Scientist: The target is an N-acetylneuraminate synthase family protein from bacteria, and the sequence may be only one domain of it.
Target sequence: SFYRERERAKDLVIYACTSGYPVAAEDVCLLEIGRLMEEFGPEVRGVGFSGHHLGISTDIAALTVGRMHELAGHGRFTHVERHFTLDRTWKGTDHAASLEPDGLRRLCRDIGGVDLTINSKWQDILPVEQVQRDKLKWVAERHGALSAGREPRRANR
Starting binder, an 81-residue minibinder: MSESEIEEFREKIIEETIDVFRRIAKENGDADFEYEISEDDDELFFYARFKGSKLRPVAVVVVFLDPDPEDVSVPISAAER

In silico complex, binder last:
């Protein structure tokens, strides 16, 4: 990816991408997403990640890194890019790292699902947790009793 | 392959690709997808954007490389002669 002149930068999406085929894990360099967002994010329409690696787990991690930087005010993380082919056995330098229909289906599903999880609790104890907290009240009293047994530890100290 | 046969092959690949993308969008609930097709130097590019989150959508952008028609076994039906 590349820039255009500053007046047109608001129309650009720029990508963190390691050129290669396929790219080894140690060369993916997810933190380049953050560098681009910090440096250029406020000026561009968005920052993305363009993966040439095998599998889709790194794309999901890229989403998380991008969202963290977005929340820190470093512009927007807007795109995950992968190459696609109907059949990986076709000739082409990018086919080995390309997704086939099933891989793309999984990527889209997981991007959406994981994005829902990138939030914070809106209160200290969520309603769903209250049920389990009530069930564990007896366990907390046992731990408190063990600590109270350790209160003689204070006497024995 | 004639120019007509090459164009028919490309149209078939485009149709199959759109069908795949439509099924994926449908399987992702309220996901929308939009696409555009562009050509740059003898390569055909598909760009599809799948919106997986209502609050802050992240598009999944897919780039095609135009396959070499000679590498794809597509039978020409005798019934279509």
């Amino acid at each position: 990816s590349f820039y255009r002149e500053r007046e047109r930068a608001k129309d650009l999406v720029i990508y963190a991408c390691t050129s290669g085929y396929p790219v080894a894990a140690e060369d993916v360099c997810l933190l380049e997403i953050g560098r681009l967002m910090e440096e250029f994010g406020p000026e561009v329409r968005g920052v993305g990640f363009s993966g040439h690696h095998l599998g889709i787990s790194t794309d999901i991690a890229a989403l998380t890194v991008g969202r963290m930087h977005e929340l820190a005010g470093h512009g927007r993380f807007t795109h995950v890019e992968r190459h696609f082919t109907l059949d990986r056995t076709w000739k082409g330098t990018d086919h080995a790292a390309s997704l086939e229909p099933d891989g793309l289906r999984r990527l889209c599903r997981d991007i959406g699902g994981v994005d829902l999880t990138i939030n914070s609790k809106w209160q200290d104890i969520l309603p769903v947790e209250q049920v389990q907290r009530d069930k564990l009240k007896w366990v907390a009293e046992r731990h408190g009793a063990l600590s109270a047994g350790r209160e003689p530890r204070r006497a024995n100290r | 392959m004639s120019e007509s046969e090459i164009e028919e092959f490309r149209e078939k690949i485009i149709e199959e690709t759109i069908d795949v993308f439509r099924r994926i969008a449908k399987e992702n609930g309220d996901a929308d997808f939009e696409y555009e097709i562009s050509e740059d130097d003898d390569e055909l590019f598909f760009y599809a954007r799948f919106k997986g989150s209502k609050l802050r959508p992240v598009a999944v952008v897919v780039v095609f490389l135009d396959p070499d028609p000679e590498d794809v076994s597509v039978p020409i039906s005798a019934a279509e002669r």
Every structure and binding effect we discuss here is computed, and none has been measured. With the starting design as the incumbent, take F21Y/V61T, one replacement on helix 1 and one on strand 3. Should we expect the binder to improve?

Colleague: No, expect a decline, and a large one by prediction. In the incumbent, the binder's F21 packs against the target's F84 and L104. Its V61 lies against the target's H79 and E81, while its backbone pairs with V80 and R82. For the variant, the model finds no placement it trusts, so there are no new contacts to read. Both replacements add a hydroxyl, which may suit these packed spots poorly, but the pair can't be separated. The incumbent stays.

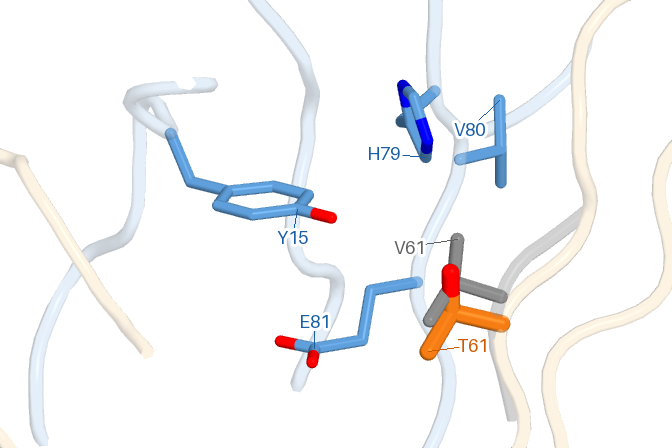
Close-up of V61T, with the old side chain in gray, the new one in orange and the target's Y15, H79, V80 and E81 in blue. Here and below, any dashes link polar atoms that lie close in one sampled model; some don't hold up in repeat predictions, and the text doesn't count them.

Scientist: Next, I13V/F50Y, on helix 1 and strand 2. Estimate whether it improves, impairs or maintains binding.

Colleague: Likely maintains, according to the predictions. V13 still packs on the target's L86 and W90, just as I13 does. F50 rests on the target's C108, and Y50 loses that steady contact. Valine is a slightly smaller greasy side chain, so it plausibly does the same job at 13. With no gain predicted, the variant isn't carried forward.

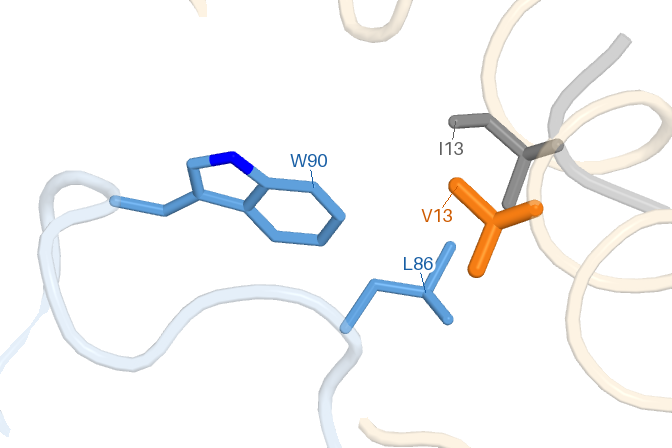
Close-up of I13V with the target's L86 and W90.

Scientist: Compare the S53K/D71Y variant, both replacements in loops, with the incumbent. Which binds the target more tightly?

Colleague: The incumbent does, by a plain predicted margin. Its D71 packs on the target's K91 and forms a salt bridge with it, and its S53 sits loosely near D115. Neither new side chain holds a steady contact. The binder also shifts: V60 and V61 pick up some contacts, but R56 loses its backbone hydrogen bond to the target's R67, and A59 loses its packing on H79 and its backbone bond with T78. Tyrosine carries no negative charge to offer K91, which probably contributes, though K53 came along with it. The incumbent stays.

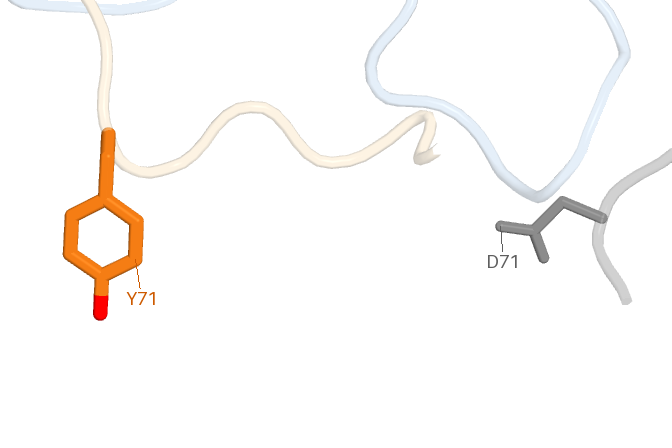
Close-up of D71Y, with the old binder laid onto the new pose and no target residue close enough to be drawn.

Scientist: Does E16V, a single replacement on helix 1, make this binder stickier to the target?

Colleague: No, much less sticky, as modelled. The contacts don't explain why. E16 only grazes the target's L86 in the incumbent, so little seems to be at stake, yet the model has no trustworthy placement for the V16 variant. The safe reading is that this exchange of a charged side chain for a greasy one is poorly tolerated. E16 stays.

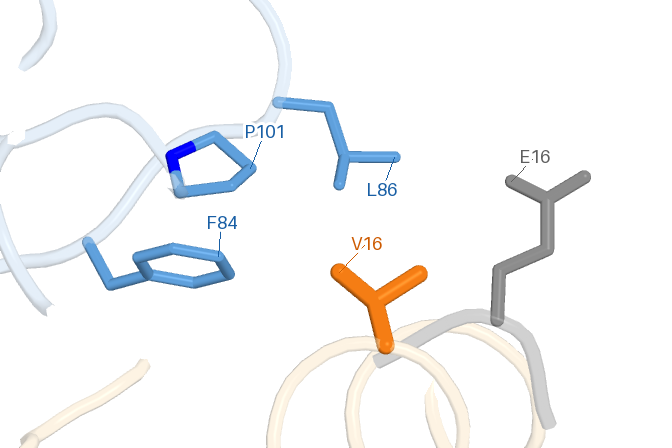
Close-up of E16V with the target's F84, L86 and P101.

Scientist: R56H/V72F, two loop positions. Gain, loss or no change?

Colleague: No change is predicted. F72 keeps V72's packing on the target's W90. R56 has a backbone hydrogen bond to the target's R67, but its side chain sits near the like charges of R67 and R76; H56 has no steady contact at all. The pose shifts, and some backbone pairing at A59 and V61 is lost. Perhaps easing the crowd of positive charge offsets those losses, but that's a guess. The variant is set aside.

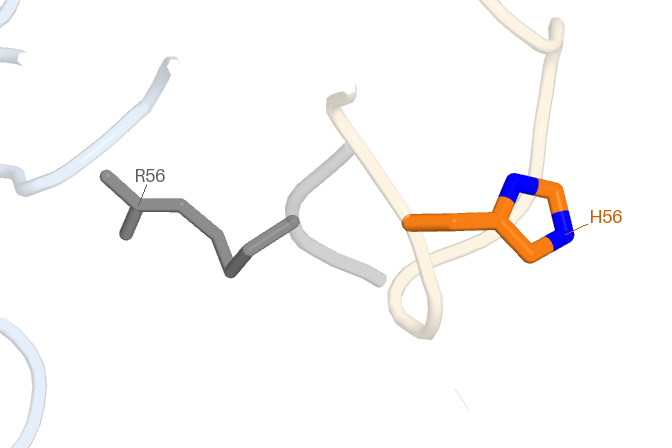
Close-up of R56H, with the old binder laid onto the new pose and no target residue close enough to be drawn.

Scientist: Quick one: does V62N, in the middle of strand 3, make the binder bind the target better?

Colleague: No, it is predicted to bind worse. V62 packs on the target's F84 and L104, two greasy partners. N62 only brushes H83, F84 and D94, and the shifted pose also costs contacts at R56 and A59. A polar amide is a poor substitute for valine against such a surface, which probably explains the drop. V62 is kept.

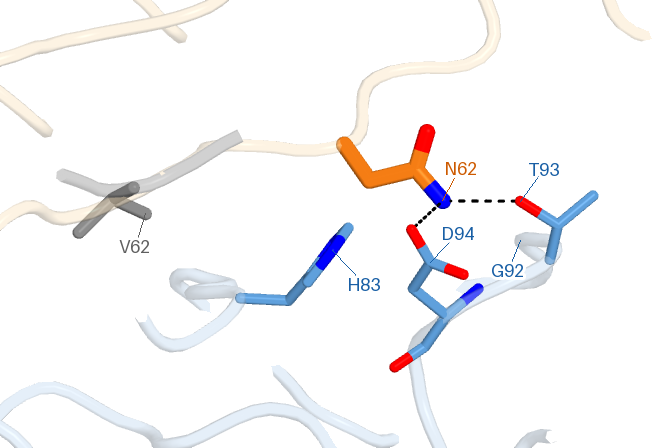
Close-up of V62N, with the old binder laid onto the new pose, and the target's H83, G92, T93 and D94.

Scientist: Now G52P/L55R, both in the loop after strand 2. Should we expect an improvement?

Colleague: Yes, improvement expected, of plain size. The direct contacts are modest: G52 just touches the target's G112 and P52 has no steady contact at first, while L55 touches nothing and R55 lightly reaches G112. Nearby, the binder's F50 adds packing on the target's L104. Proline may stiffen the loop, and arginine suits an exposed spot better than leucine, but neither replacement can claim the credit alone. This variant becomes the incumbent, so P52 and R55 are carried forward.

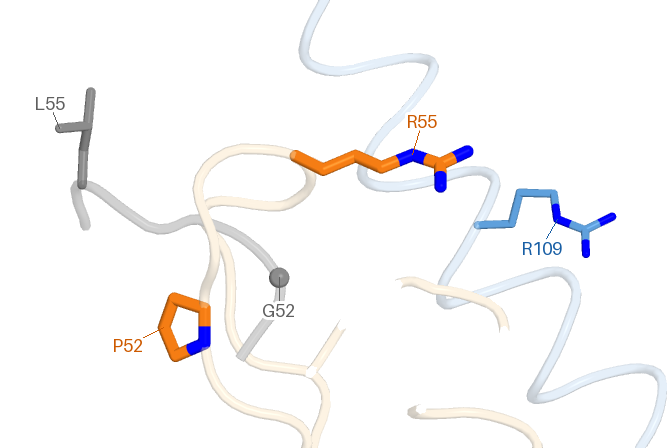
Close-up of L55R and G52P, with the old binder laid onto the new pose, and the target's R109.

Scientist: On that new incumbent, I24E/D71N, on helix 1 and in the late loop. Does it improve, impair or maintain binding?

Colleague: Likely impairs, and the predicted loss is large. I24 packs on the target's L104, R105 and C108. E24 keeps R105 and C108 and gains a salt bridge with R109, but gives up L104. N71 still packs on K91. The pose shifts, and F21, N28 and F50 each lose a contact. It looks as though a salt bridge doesn't repay putting a charge where a greasy side chain had been, though D71N may share the blame. The incumbent stays.

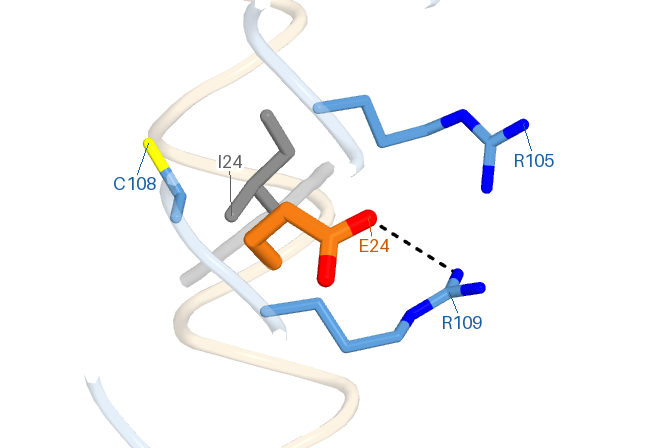
Close-up of I24E, with the old binder laid onto the new pose, and the target's R105, C108 and R109.

Scientist: V20A, alone on helix 1. Which binds more tightly, this variant or the incumbent?

Colleague: The V20A variant, by a plain predicted margin. A20 still packs on the target's P101, as V20 does. Around it, I24 now packs on P101 too, and E27 packs on the target's R105. A smaller side chain may make room for those neighbors to engage. As a single replacement, it earns the credit itself, and A20 joins the incumbent.

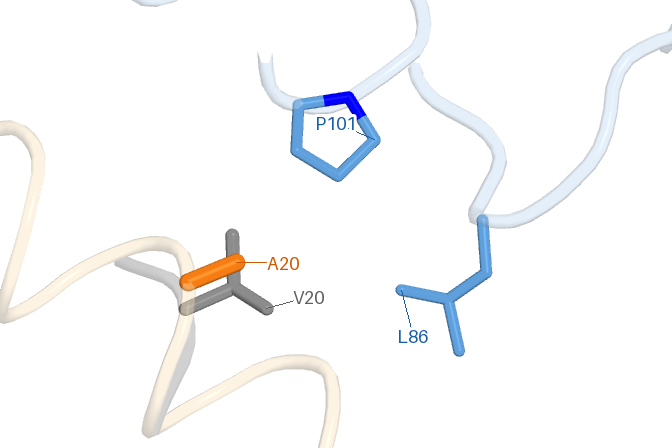
Close-up of V20A with the target's L86 and P101.

Scientist: With A20 in place, does R56P/A59I make the binder stickier?

Colleague: No, less sticky by prediction. In this incumbent, R56 does far more than in the starting design: its side chain has a salt bridge with the target's D115 and hydrogen bonds to the backbone of D115 and I118. P56 keeps only the backbone bond to R67 and some packing on R76. I59 holds all of A59's contacts, but S53 loses its hydrogen bond to D115. Losing the positive charge opposite D115 is the likely cost, though A59I isn't cleared. The incumbent stays.

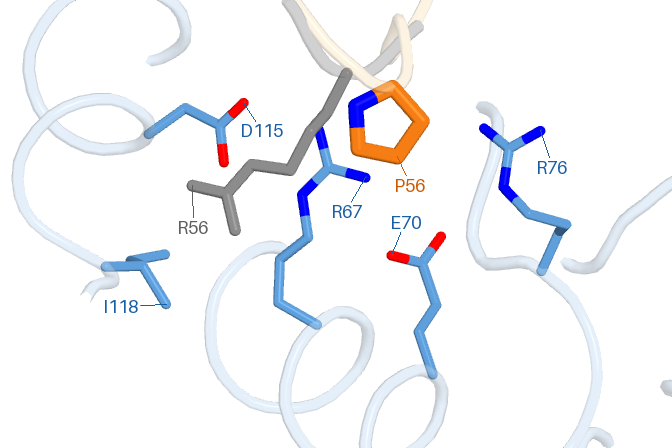
Close-up of R56P with the target's R67, E70, R76, D115 and I118.

Scientist: P67S, in the loop following strand 3. Gain, loss or no change?

Colleague: A loss, as predicted. P67 packs on the target's W90; S67 makes no steady contact. The pose shifts, and I24 loses its packing on P101. Serine is smaller and polar, so it probably has little to offer a tryptophan. P67 stays.

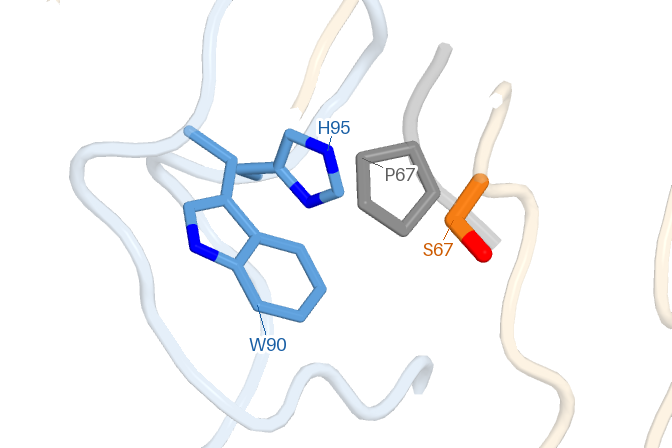
Close-up of P67S with the target's W90 and H95.

Scientist: Does D71E/P75Y, two positions near the C-terminal end, make it bind better?

Colleague: No, it is predicted to bind much worse. D71 packs on the target's K91 and pairs with it backbone to backbone; E71 loses both. P75 touches nothing, and neither does Y75. Farther off, R56 loses its salt bridge with D115, while N28 gains a hydrogen bond to the backbone of R109. Glutamate keeps the charge but is longer, which may upset the fit, yet this pair doesn't say which replacement does the harm. The incumbent stays.

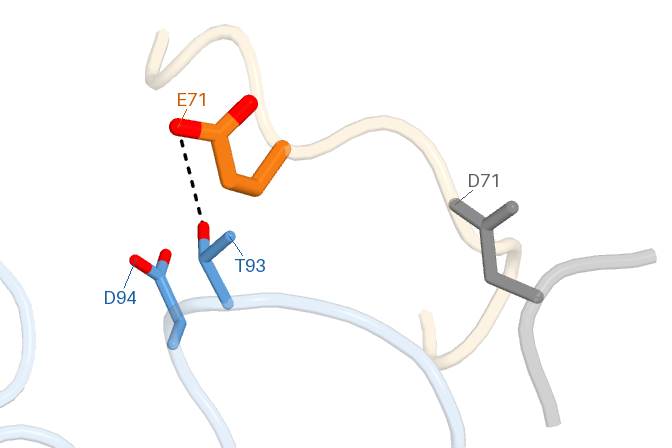
Close-up of D71E, with the old binder laid onto the new pose, and the target's T93 and D94.

Scientist: F21M/V72I swaps greasy for greasy on helix 1 and in the late loop. Should we expect improvement?

Colleague: No, expect a plain decline. The contacts don't show why: M21 still packs on the target's F84 and L104, and I72 still packs on W90. Methionine lacks phenylalanine's aromatic ring, which could matter beside F84, but V72I might equally be responsible. The incumbent stays.

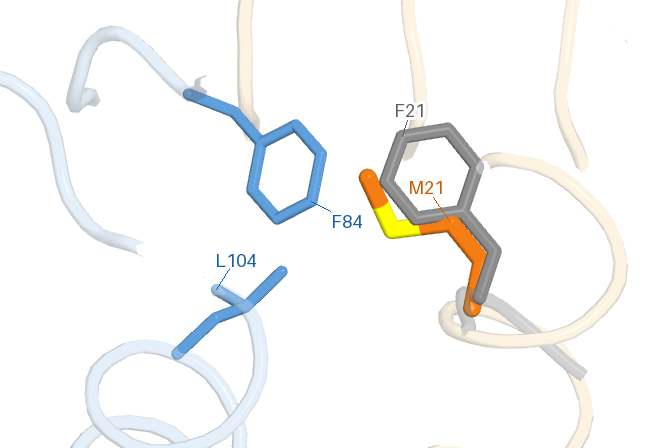
Close-up of F21M with the target's F84 and L104.

Scientist: And I13L/V72L, again greasy for greasy. Improves, impairs or maintains?

Colleague: Likely impairs, to a plain degree. I13 packs on the target's L86, whereas L13 moves to W90. V72 packs on W90, whereas L72 only skims K91. D71 also loses its backbone pairing with K91, and N28 gains packing on R109. Leucine's different shape probably disturbs the fit, but the two replacements can't be told apart. The incumbent stays.

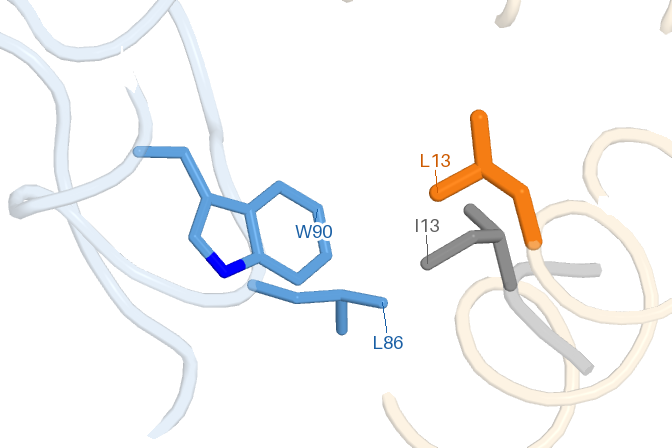
Close-up of I13L with the target's L86 and W90.

Scientist: Compare P75Y by itself with the incumbent. Which is the tighter binder?

Colleague: The incumbent, by a large predicted margin. Y75 does gain packing on the target's W90, but V72 loses its own packing there and D71 loses its backbone pairing with K91. The bulky ring seems to displace contacts that were already working. It also shows that P75Y is enough to do serious harm without D71E. P75 stays.

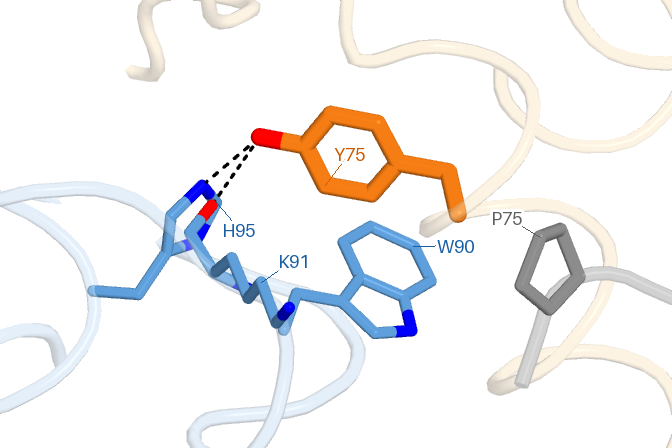
Close-up of P75Y, with the old binder laid onto the new pose, and the target's W90, K91 and H95.

Scientist: Back to strand 3 with V62I. Stickier to the target?

Colleague: No, less sticky, by a plain predicted step. I62 keeps V62's packing on the target's F84 and L104 and adds R82. Elsewhere, F50 and P52 lose their packing on C108, and P52 also leaves I111, while R56 moves onto C108, I111 and G112. The extra bulk may be pushing the neighbors out of place. V62 stays.

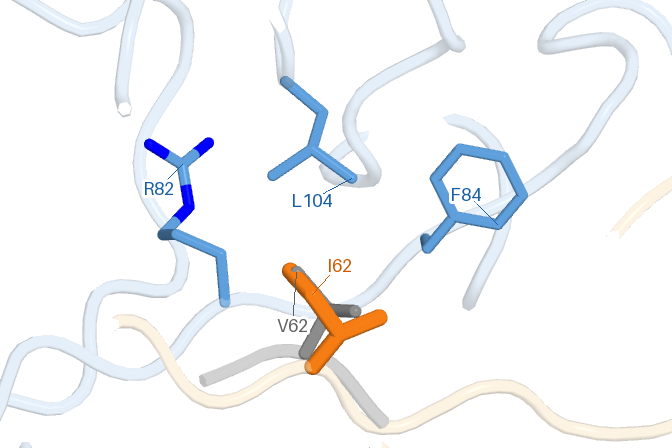
Close-up of V62I with the target's R82, F84 and L104.

Scientist: F21E/F64L, on helix 1 and strand 3. Gain, loss or no change?

Colleague: A loss, and a large one in the predictions. F21 packs on the target's F84 and L104, and F64 on F84 and T85. The model has no confident placement for the variant, so there is nothing to compare. A negative charge facing greasy F84 and L104 is a likely problem, but F64L is untested alone. The incumbent stays.

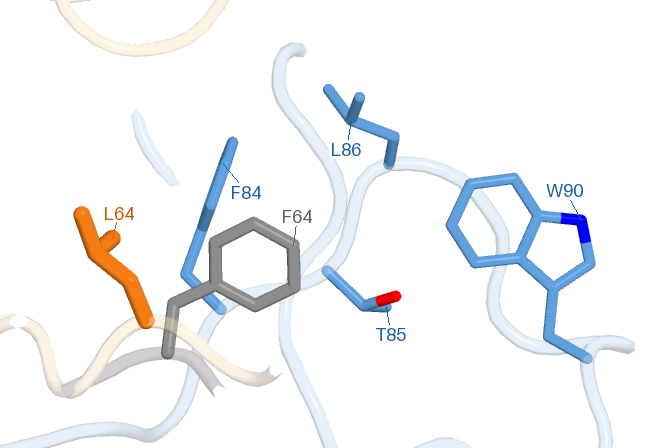
Close-up of F64L with the target's F84, T85, L86 and W90.

Scientist: E16Y/I24S, both on helix 1. Does binding get better?

Colleague: No, it gets much worse, as modelled. E16 packs on the target's L86, while Y16 only grazes R105. I24 packs on P101, L104, R105 and C108, while S24 merely brushes R105, C108 and R109. With the shifted pose, P52 loses C108 and I111, and S53 loses its hydrogen bond to D115. Small, polar serine can't fill isoleucine's place, which probably matters, though E16Y contributes an unknown share. The incumbent stays.

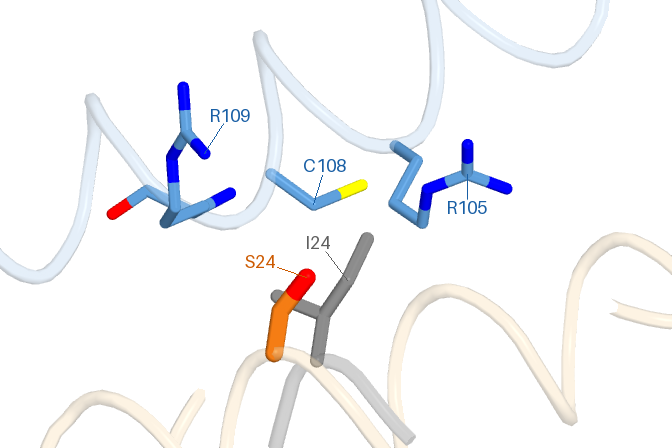
Close-up of I24S, with the old binder laid onto the new pose, and the target's R105, C108 and R109.

Scientist: So which design is best overall?

Colleague: The one carrying V20A, G52P and L55R, predicted to be far better than the starting design.
Final binder: MSESEIEEFREKIIEETIDAFRRIAKENGDADFEYEISEDDDELFFYARFKPSKRRPVAVVVVFLDPDPEDVSVPISAAER

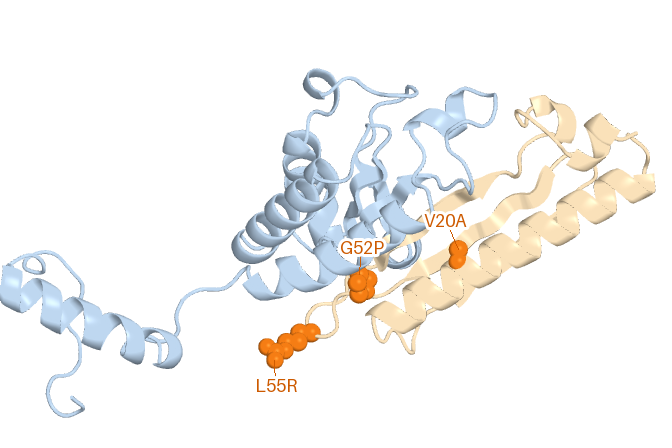
The whole final complex, with the target in pale blue, the binder in pale orange and the side chains that differ from the start as orange spheres.

Scientist: What does this target want from a binder, then?

Colleague: The predictions favor a greasy helix 1 face. F21 sits on the target's F84 and L104, and I24 on P101, L104, R105 and C108. Every replacement tried at either position lowered predicted binding, though always with a partner. Position 20 prefers small alanine against P101. Position 13 wants a greasy side chain: valine looks harmless, leucine doubtful. E16 is best left alone.

On strand 3, V62 should stay valine, since both a polar and a bulkier side chain cost binding on their own. The strand's backbone pairing with the target's T78, V80, R82 and F84 is worth protecting.

In the loops, keep P67 on W90, and keep V72 there too, though its replacements were never tested alone. D71 beside K91 looks worth keeping, with the same doubt. R56 seems useful once it reaches D115; before that, histidine cost nothing overall. P52 and R55 are favored as a pair, and in the final model P52 packs on C108 and I111.

Avoid charged or small polar side chains against the greasy patches, and avoid a bulky ring at 75. A new contact, even a salt bridge, doesn't guarantee a better prediction if it costs the contacts around it.